Replacements in a nanobody against the alpha subunit of bacterial RNA polymerase

The target is the bacterial DNA-directed RNA polymerase subunit alpha, in the stretch shown here: MDEEAIRIRKLLRMTVDELELSVRSHNCLMAANIKTIGDLVRRDEQEMLKFRNFGRKSLSELSKILEEKGIHFGMDVDSYLRKGDD
The starting nanobody, with residues numbered sequentially along the chain rather than by an antibody scheme, is: QVQLQESGGGLVQPGGSLRLSCAASGRTSGIVNMSWFRQAPGKEREFVAVARRRGGRTFYADSVQGRFTVSRDDAKNTVYLQMNSLKPEDTAVYYCAIIIRYSSGLHRRYWGQGTQVTVSA

Predicted starting complex, target first:
């Protein structure tokens, strides 16, 4: 079907370890119990800024990486993961 | 069904300025991100800047922070990149990209054809 949607669905199932984050950003995500890329991007930027030790530098780092991969904060992750398609 | 038209590239001296534009046309309802990437000869395409619709947030690659400004005019579906204090290492083909979110909840990224920016003495 849509190759881009298939690519994104696979990406959203990957762990945040695949993002090669700085130690600080990675530790912030783990403390917030954000394990997969899908868990990460379902939140918007304002929600992310409320996590302990997650500041504008971490947000900028993540936003660059997400944009490089063609994804962004505030995505409708459920539309990618819950559509059982043939 | 979505077309991106880039303009504003050219040859400029070190320290000079250029302003790139990219207009989206066609089925453009639902644009959420408008961004710029660049690719220098022999290098991979790299992120430069993104303008988010929500909250007006912008993000930049470290190499251009403070020198480049991304902005968007949502009424015209156009993204701009103001490039100041240009350096030879900014020489690249600059690509516009947009992300459109559809009513299904899925999104798709579209790329422009690129515009050459050359910074040389």
The structures are computed, and so are the changes in binding, which reflect how favorably a structure prediction model rates each variant's interface; nothing here is measured.

Checked in silico, the double mutant p.Asn33Ser with p.Phe59Leu looks like a large binder downgrade, and the starting design stays the running best. In the start, the binder's Asn33 (CDR1) hydrogen-bonds to the target's Glu67, while its Phe59 (CDR2) lies against the target's Leu59, Ser60 and Ser63. The mutant's placement is too uncertain for its new contacts to be read. Leucine lacks phenylalanine's aromatic ring, which may matter on this surface, but the pair does not show which replacement does the harm.

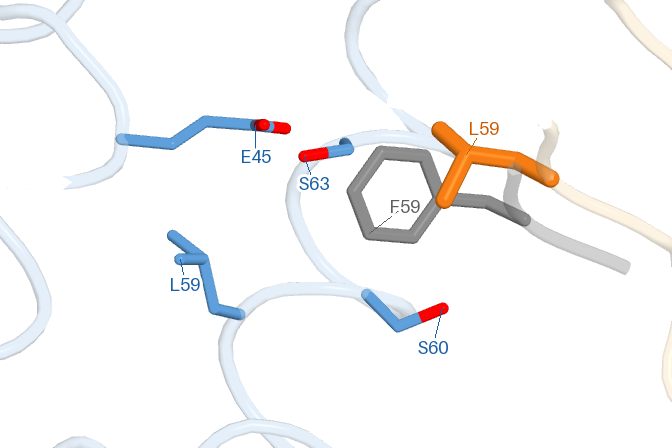
The p.Phe59Leu replacement, old side chain gray and new one orange, with the target's Glu45, Leu59, Ser60 and Ser63 in blue. Throughout, dashed lines are the polar contacts of just the one model drawn; the text goes by what most predictions agree on, which may be fewer bonds.

Relative to the running best, p.Ile99His with p.His107Ser is predicted to make the nanobody a better binder of the target, and both replacements are carried forward. Both positions are in CDR3. Residue 99 touches the target's Gly70 and His72 as isoleucine, and also Ile71 as histidine. His107 packs against the target's Ile8, Ile71, Met75 and Tyr80; Ser107 gives up most of that surface but hydrogen-bonds to His72, and the backbone bond from position 107 to Tyr80 survives. Elsewhere, the binder's Arg52 gains a salt bridge with the target's Asp44 and loses a hydrogen bond to His72. The small, polar serine may suit the spot beside His72, though the gain belongs to the pair.

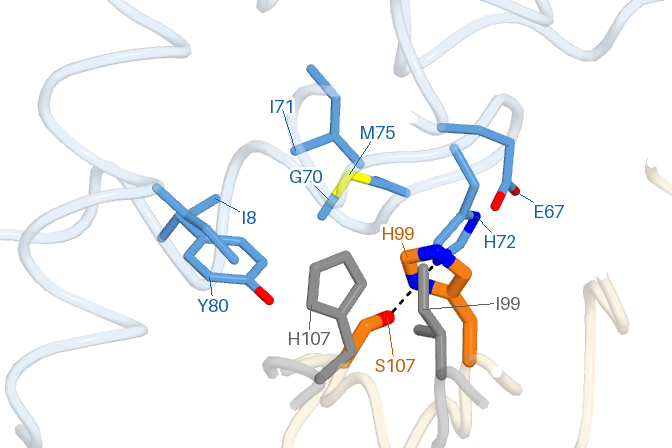
The p.His107Ser and p.Ile99His replacements, with the target's Ile8, Glu67, Gly70, Ile71, His72, Met75 and Tyr80.

p.Val50Lys with p.Phe59Ile: a much worse binder, as modelled, so the running best is unchanged. Both residues are in CDR2, where Val50 rests on the target's Glu67 and Phe59 on Leu59, Ser60 and Ser63. The mutant has no reliable placement. Lysine's charge is opposite to that of Glu67, so charge at that contact does not explain the drop. Isoleucine, like leucine before it, lacks the aromatic ring of Phe59, but here too a second replacement clouds the reading.

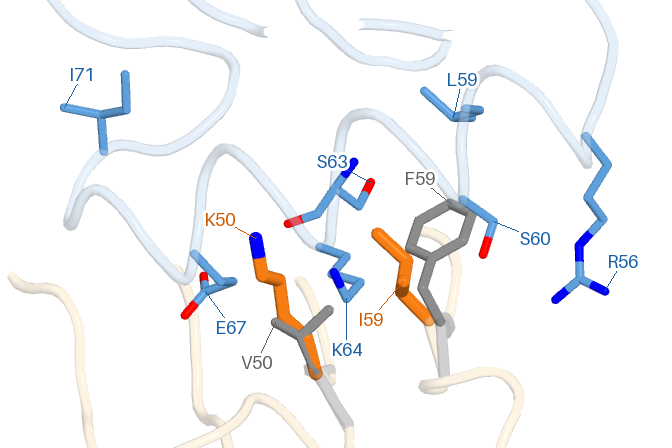
The p.Phe59Ile and p.Val50Lys replacements, laid onto the earlier design's pose, with the target's Arg56, Leu59, Ser60, Ser63, Lys64, Glu67 and Ile71.

Checked in silico, p.Arg57Gly looks like a wash, and it is not carried forward. Arg57, in CDR2, packs on the target's Leu49 but also sits near the target's Arg56, which has the same charge. Glycine makes no steady contact with the target, while the neighboring Arg52 of the binder picks up contact with Phe73. Losing a useful contact and a likely repulsion together may roughly cancel out.

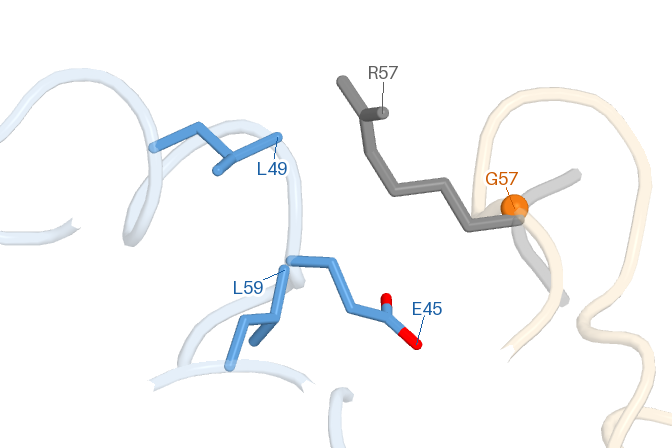
The p.Arg57Gly replacement, with the target's Glu45, Leu49 and Leu59.

Relative to the running best, p.Ser104Asp with p.Arg109Tyr is predicted to make the nanobody a far poorer binder of the target, and neither is kept. In CDR3, Ser104 hydrogen-bonds through its backbone to the target's Ser79, and the side chain of Arg109 hydrogen-bonds to the backbone of Glu67. No trustworthy pose emerges for the mutant. Tyrosine lacks arginine's positive charge next to the acidic Glu67 and Glu68, a plausible cost, but the effect of Asp104 cannot be separated from it.

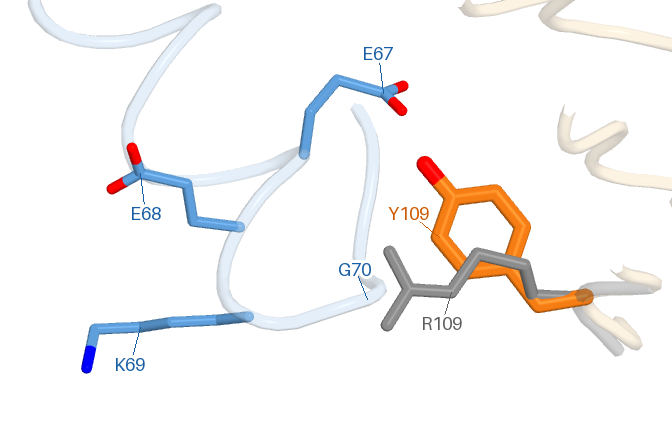
The p.Arg109Tyr replacement, laid onto the earlier design's pose, with the target's Glu67, Glu68, Lys69 and Gly70.

p.His99Ile with p.Arg109Val: a much worse binder by prediction, and the running best stands. His99 touches the target's Gly70, Ile71 and His72, and Arg109 again supplies the side-chain hydrogen bond to the backbone of Glu67. The mutant's pose is unreliable. Valine's side chain cannot make a hydrogen bond, so the loss at position 109 is a reasonable suspect, though the pair leaves the share of Ile99 open.

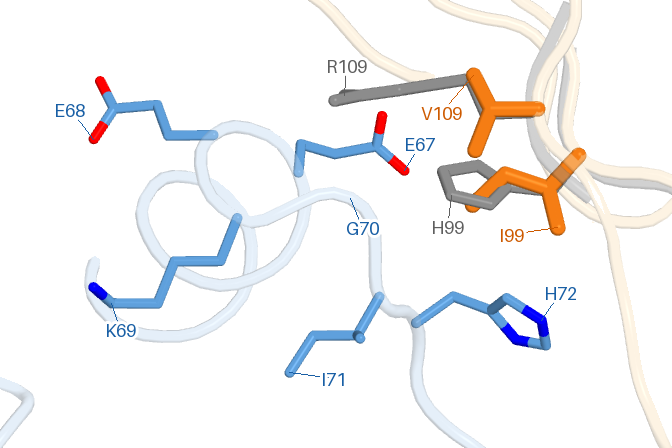
The p.His99Ile and p.Arg109Val replacements, laid onto the earlier design's pose, with the target's Glu67, Glu68, Lys69, Gly70, Ile71 and His72.

Checked in silico, p.Arg57Phe looks like a binder upgrade and becomes part of the running best. Arg57 touches only Leu49 on the target and lies near the like-charged Arg56. Phe57 instead packs across the target's Glu45, Gln46, Leu49 and Leu59. The binder's Arg52 loses its salt bridge with Asp44 but gains contact with Phe73, and His99 gains a hydrogen bond to the backbone of Gly70. As this is a single replacement, the predicted gain is its own; a greasy aromatic ring probably suits the leucines here better than a charge does.

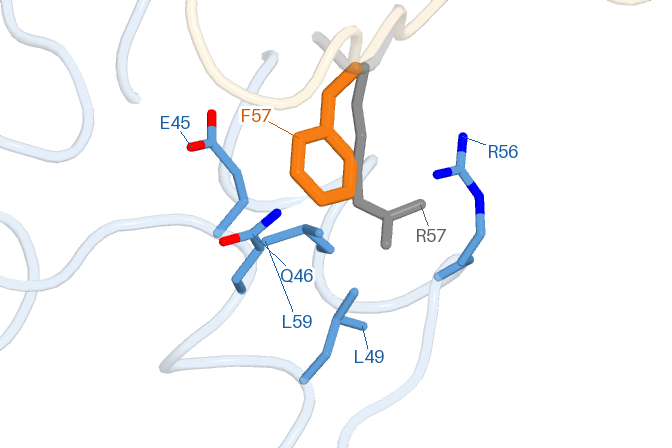
The p.Arg57Phe replacement, with the target's Glu45, Gln46, Leu49, Arg56 and Leu59.

Relative to the running best, p.Phe57Lys with p.Gly105Arg is predicted to make the nanobody a far poorer binder of the target, and both are dropped. Phe57 has the broad packing just described, whereas Gly105, in CDR3, only grazes the target's Asp76, Ser79 and Tyr80. The mutant's contacts cannot be read with confidence. Lysine would swap the ring for a positive charge near the target's Arg56, which may well hurt, but Arg105 arrives with it and its share is unknown.

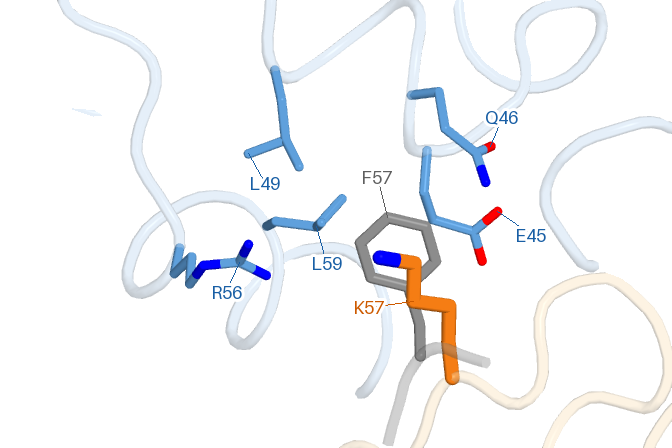
The p.Phe57Lys replacement, with the target's Glu45, Gln46, Leu49, Arg56 and Leu59.

p.Arg52Tyr with p.Arg54Trp: no real change in predicted binding, so the running best is retained. Both residues are in CDR2. Arg52 forms a salt bridge with the target's Glu45 and hydrogen-bonds to the backbone of Phe73; Tyr52 keeps the latter bond and packs on His72 and Phe73. Arg54 has a salt bridge with Asp44, which Trp54 replaces with packing on Asp44 and Glu45. Aromatic contact seems to make up for the lost charge pairing.

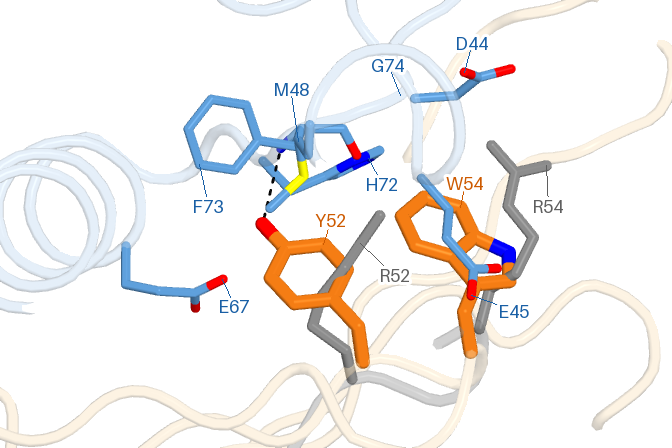
The p.Arg52Tyr and p.Arg54Trp replacements, with the target's Asp44, Glu45, Met48, Glu67, His72, Phe73 and Gly74.

Checked in silico, p.Gly105Asp looks like a large binder downgrade, and glycine stays. Gly105 barely meets the target; Asp105 packs on Asp76, a residue of the same negative charge. The backbone hydrogen bond from the binder's Ser104 to the target's Ser79 also disappears, and the binder's Arg109 comes near the target's like-charged Arg7. This replacement is alone, so the predicted loss is its own, and repulsion from Asp76 is a likely contributor.

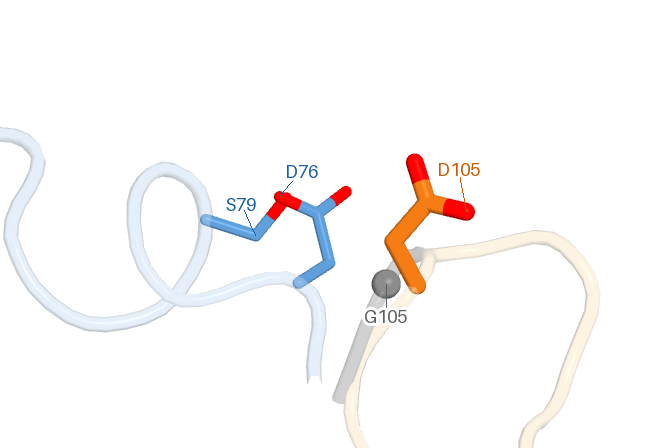
The p.Gly105Asp replacement, with the target's Asp76 and Ser79.

Relative to the running best, p.Gly105Ala with p.Leu106Ile is predicted to make the nanobody a poorer binder of the target, and it is set aside. Ala105 packs on the target's Asp76, and Ile106 keeps the contact that Leu106 has with Ser79 and Tyr80. What goes missing is nearby: the backbone bond from Ser104 to Ser79. The direct contacts do not explain the drop, and the pair cannot say which replacement disturbs that bond.

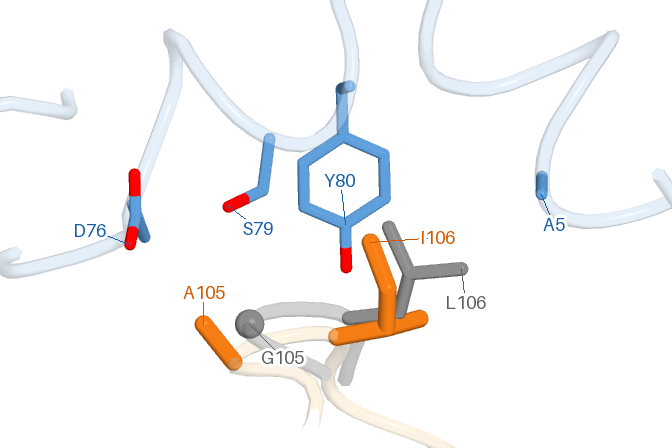
The p.Leu106Ile and p.Gly105Ala replacements, with the target's Ala5, Asp76, Ser79 and Tyr80.

p.Ser35Arg with p.Arg109Gly: a much worse binder in the model, leaving the running best as it was. Ser35, in CDR1, hydrogen-bonds to the target's Glu67, and Arg109 hydrogen-bonds to that residue's backbone. The mutant has no dependable pose. Glycine has no side chain with which to replace arginine's bond, and Arg35 is far larger than serine; either could be at fault.

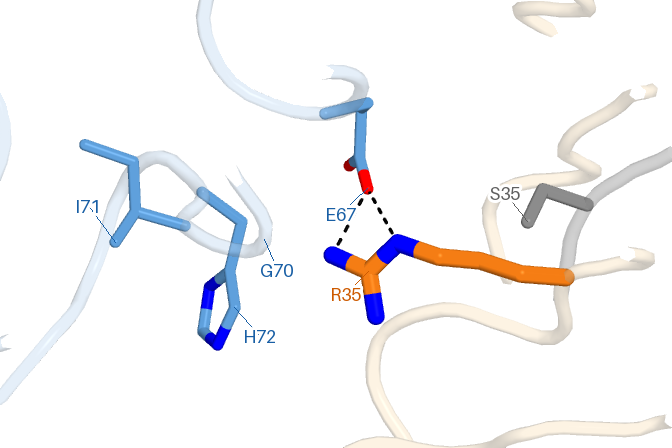
The p.Ser35Arg replacement, with the target's Glu67, Gly70, Ile71 and His72.

Checked in silico, p.Arg52Ile with p.His99Ile looks like a binder upgrade, and both enter the running best. Arg52 gives up its salt bridge with the target's Glu45 and its bond to the backbone of Phe73; Ile52 simply packs on Glu45. Ile99, the starting residue restored, still touches Gly70 and His72 but loses the bond to the backbone of Gly70. Elsewhere, the binder's Arg101 gains a salt bridge with the target's Asp76, and Arg109 gains contact with Gly70. The contacts at the replaced positions do not account for the improvement; the new pairing of opposite charges at Asp76 may help.

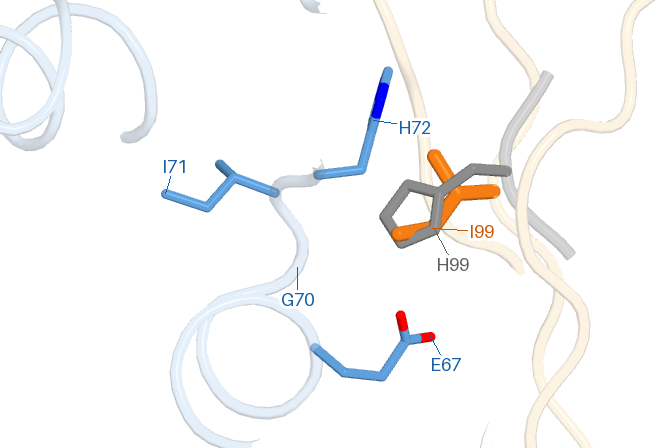
The p.His99Ile replacement, with the target's Glu67, Gly70, Ile71 and His72.

Relative to the running best, p.Ser35His is predicted to make the nanobody a far poorer binder of the target, and serine is kept. Ser35 both hydrogen-bonds to and packs on the target's Glu67, while His35 holds no steady contact. The binder's Val32, Val50 and Ile99 also lose their contacts with His72, Glu67 and Gly70 respectively. The larger side chain probably does not fit here, and the whole loss belongs to this one replacement.

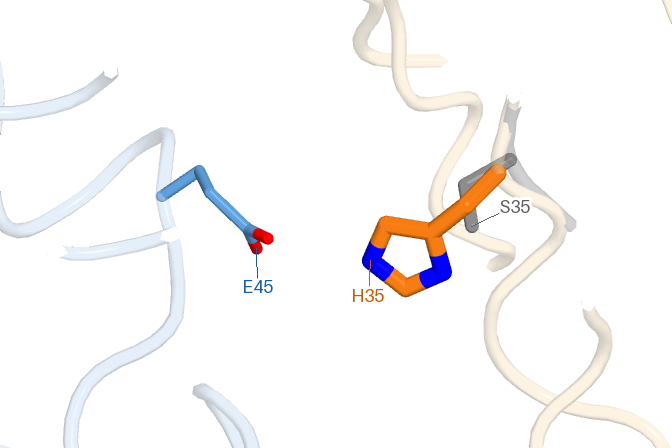
The p.Ser35His replacement, with the old binder laid onto the new pose and the target's Glu45 drawn.

p.Phe57Tyr with p.Gly105Ala: a worse binder, the model suggests, so neither is adopted. Tyr57 keeps contact with the target's Glu45 and Leu49 but loses Gln46 and Leu59. Ala105 packs on Asp76, as it did alongside Ile106. Tyrosine's added polarity may be unwelcome near the leucines, but the blame could lie with either position.

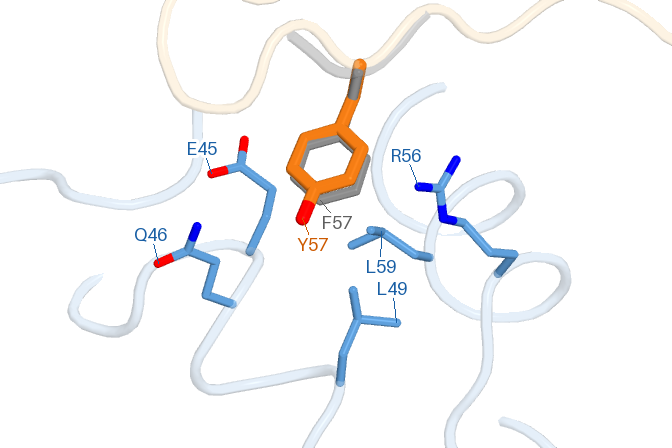
The p.Phe57Tyr replacement, with the target's Glu45, Gln46, Leu49, Arg56 and Leu59.

Checked in silico, p.Val32Thr with p.Phe57Ile looks like a binder downgrade, and the running best holds. Val32, in CDR1, packs on the target's His72, which Thr32 hardly reaches. Ile57 retains only a faint contact with Gln46 from the broad surface under Phe57. The binder's Arg54 loses its salt bridge with Asp44, while Arg109 gains one with Glu67. Isoleucine is greasy but has no ring, so the loss of aromatic surface is a fair suspect, with Thr32 as a possible accomplice.

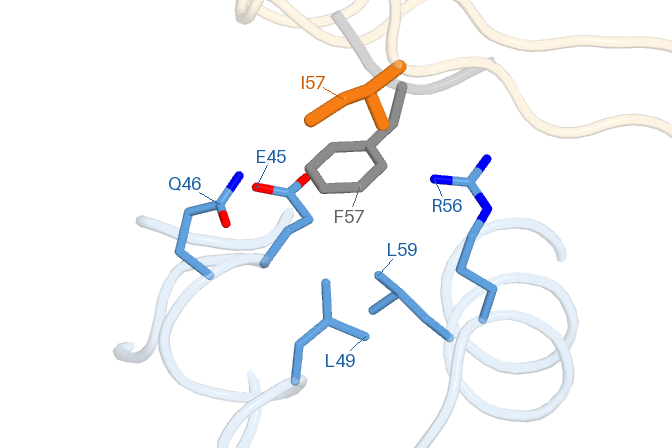
The p.Phe57Ile replacement, with the target's Glu45, Gln46, Leu49, Arg56 and Leu59.

Relative to the running best, p.Gly105Tyr with p.Ser107Thr is predicted to make the nanobody a far poorer binder of the target, and both are rejected. Tyr105 gains packing on the target's Ser79 and Lys83. Thr107 keeps the backbone bond to Tyr80 but loses the hydrogen bond that Ser107 makes to His72. The binder's Arg101 also loses its salt bridge with Asp76, though Arg109 gains one with Glu67. The bulk of tyrosine in place of glycine may disturb this part of CDR3, but the pair does not isolate it.

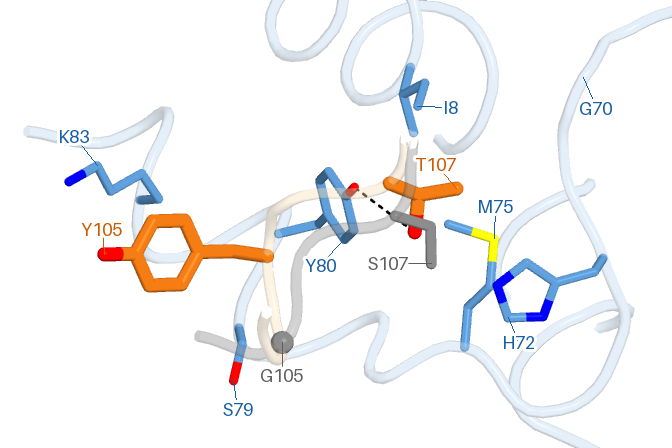
The p.Ser107Thr and p.Gly105Tyr replacements, with the target's Ile8, Gly70, His72, Met75, Ser79, Tyr80 and Lys83.

p.Ile52Val: no real change in predicted binding, and isoleucine remains. Either side chain packs on the target's Glu45, and no other contact shifts. The two are both greasy and close in size, which fits the result.

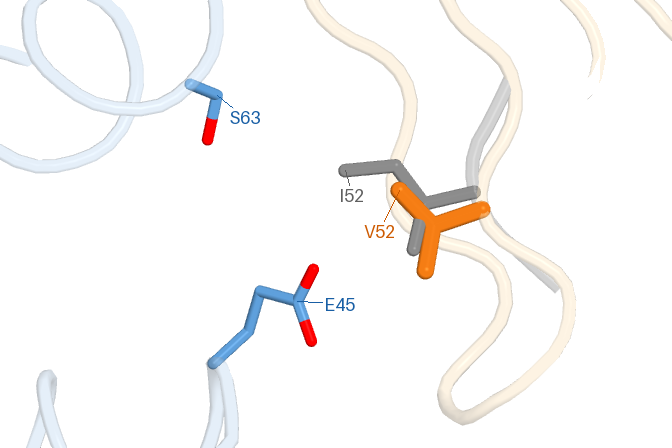
The p.Ile52Val replacement, with the target's Glu45 and Ser63.

Checked in silico, p.Ile52Arg with p.Phe57Lys looks like a large binder downgrade, and the running best is unchanged. Ile52 packs on the target's Glu45, and Phe57 covers Glu45, Gln46, Leu49 and Leu59. The mutant has no reliable pose. Arginine has already served at position 52 in earlier designs, so Lys57, with its positive charge near the target's Arg56, is the likelier culprit, though not a proven one.

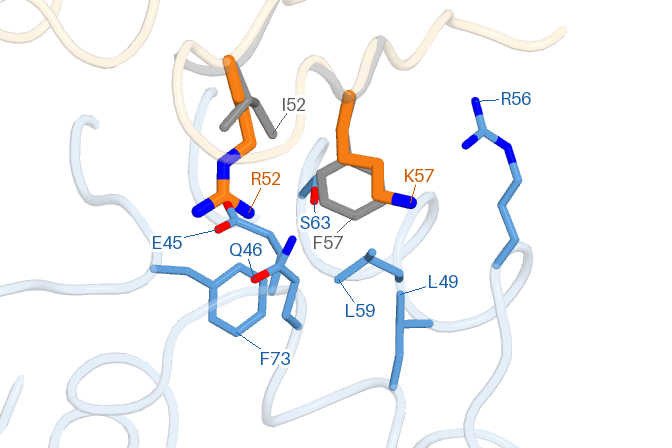
The p.Phe57Lys and p.Ile52Arg replacements, laid onto the earlier design's pose, with the target's Glu45, Gln46, Leu49, Arg56, Leu59, Ser63 and Phe73.

The best design overall is the one reached with p.Arg52Ile and p.His99Ile. It differs from the start by p.Arg52Ile, p.Arg57Phe and p.His107Ser, and it is predicted to bind far better than the start: QVQLQESGGGLVQPGGSLRLSCAASGRTSGIVNMSWFRQAPGKEREFVAVAIRRGGFTFYADSVQGRFTVSRDDAKNTVYLQMNSLKPEDTAVYYCAIIIRYSSGLSRRYWGQGTQVTVSA

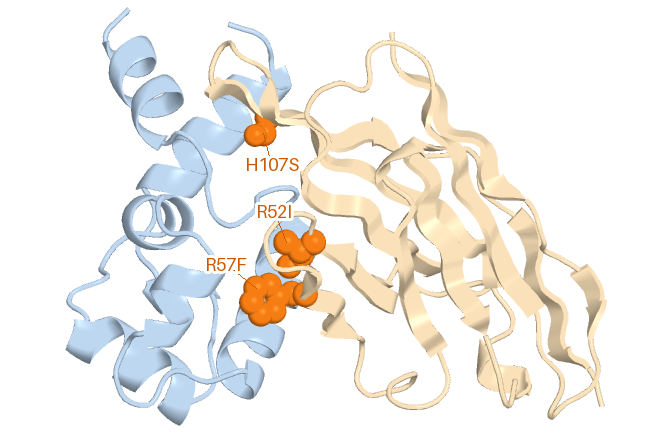
The whole final complex, target in pale blue and binder in pale orange, with the side chains that differ from the start shown as orange spheres.

For this target, the predictions favor a large aromatic side chain at binder position 57, over the target's Glu45, Gln46, Leu49 and Leu59. Phenylalanine improves on arginine there by itself, and glycine is no better than arginine. Tyrosine, isoleucine and lysine all fare worse, although each is tried with a partner. Phenylalanine also looks worth keeping at position 59, against Leu59, Ser60 and Ser63; leucine and isoleucine both appear in much poorer designs, again with partners.

Around the target's Glu67, the predictions favor a small, polar serine at position 35: histidine alone is strongly unfavorable, and arginine fails in a pair. Position 109 seems to need arginine, whose side chain bonds to the backbone of Glu67 and Glu68 in the final model. Tyrosine, valine and glycine all accompany large losses, though never alone.

Near the target's Asp76 and Ser79, glycine is the safest choice at position 105. Aspartate alone is strongly unfavorable, and alanine, arginine and tyrosine all appear in weaker pairs. Serine at position 107, bonded to His72, belongs to an improved pair, and the design with threonine there is much poorer, but neither result isolates the position. Arg101 and Arg108 face the target's Asp76 and Asp2 with opposite charge; neither is varied, so their worth is only inferred.

Position 52 is more forgiving: isoleucine and valine score alike in the model, and tyrosine is tolerated in a pair with Trp54. Position 99 accepts isoleucine or histidine in improved designs. Above all, the predictions advise against placing positive charge near the target's Arg56, negative charge near its Asp76, or bulk at positions 35 and 105.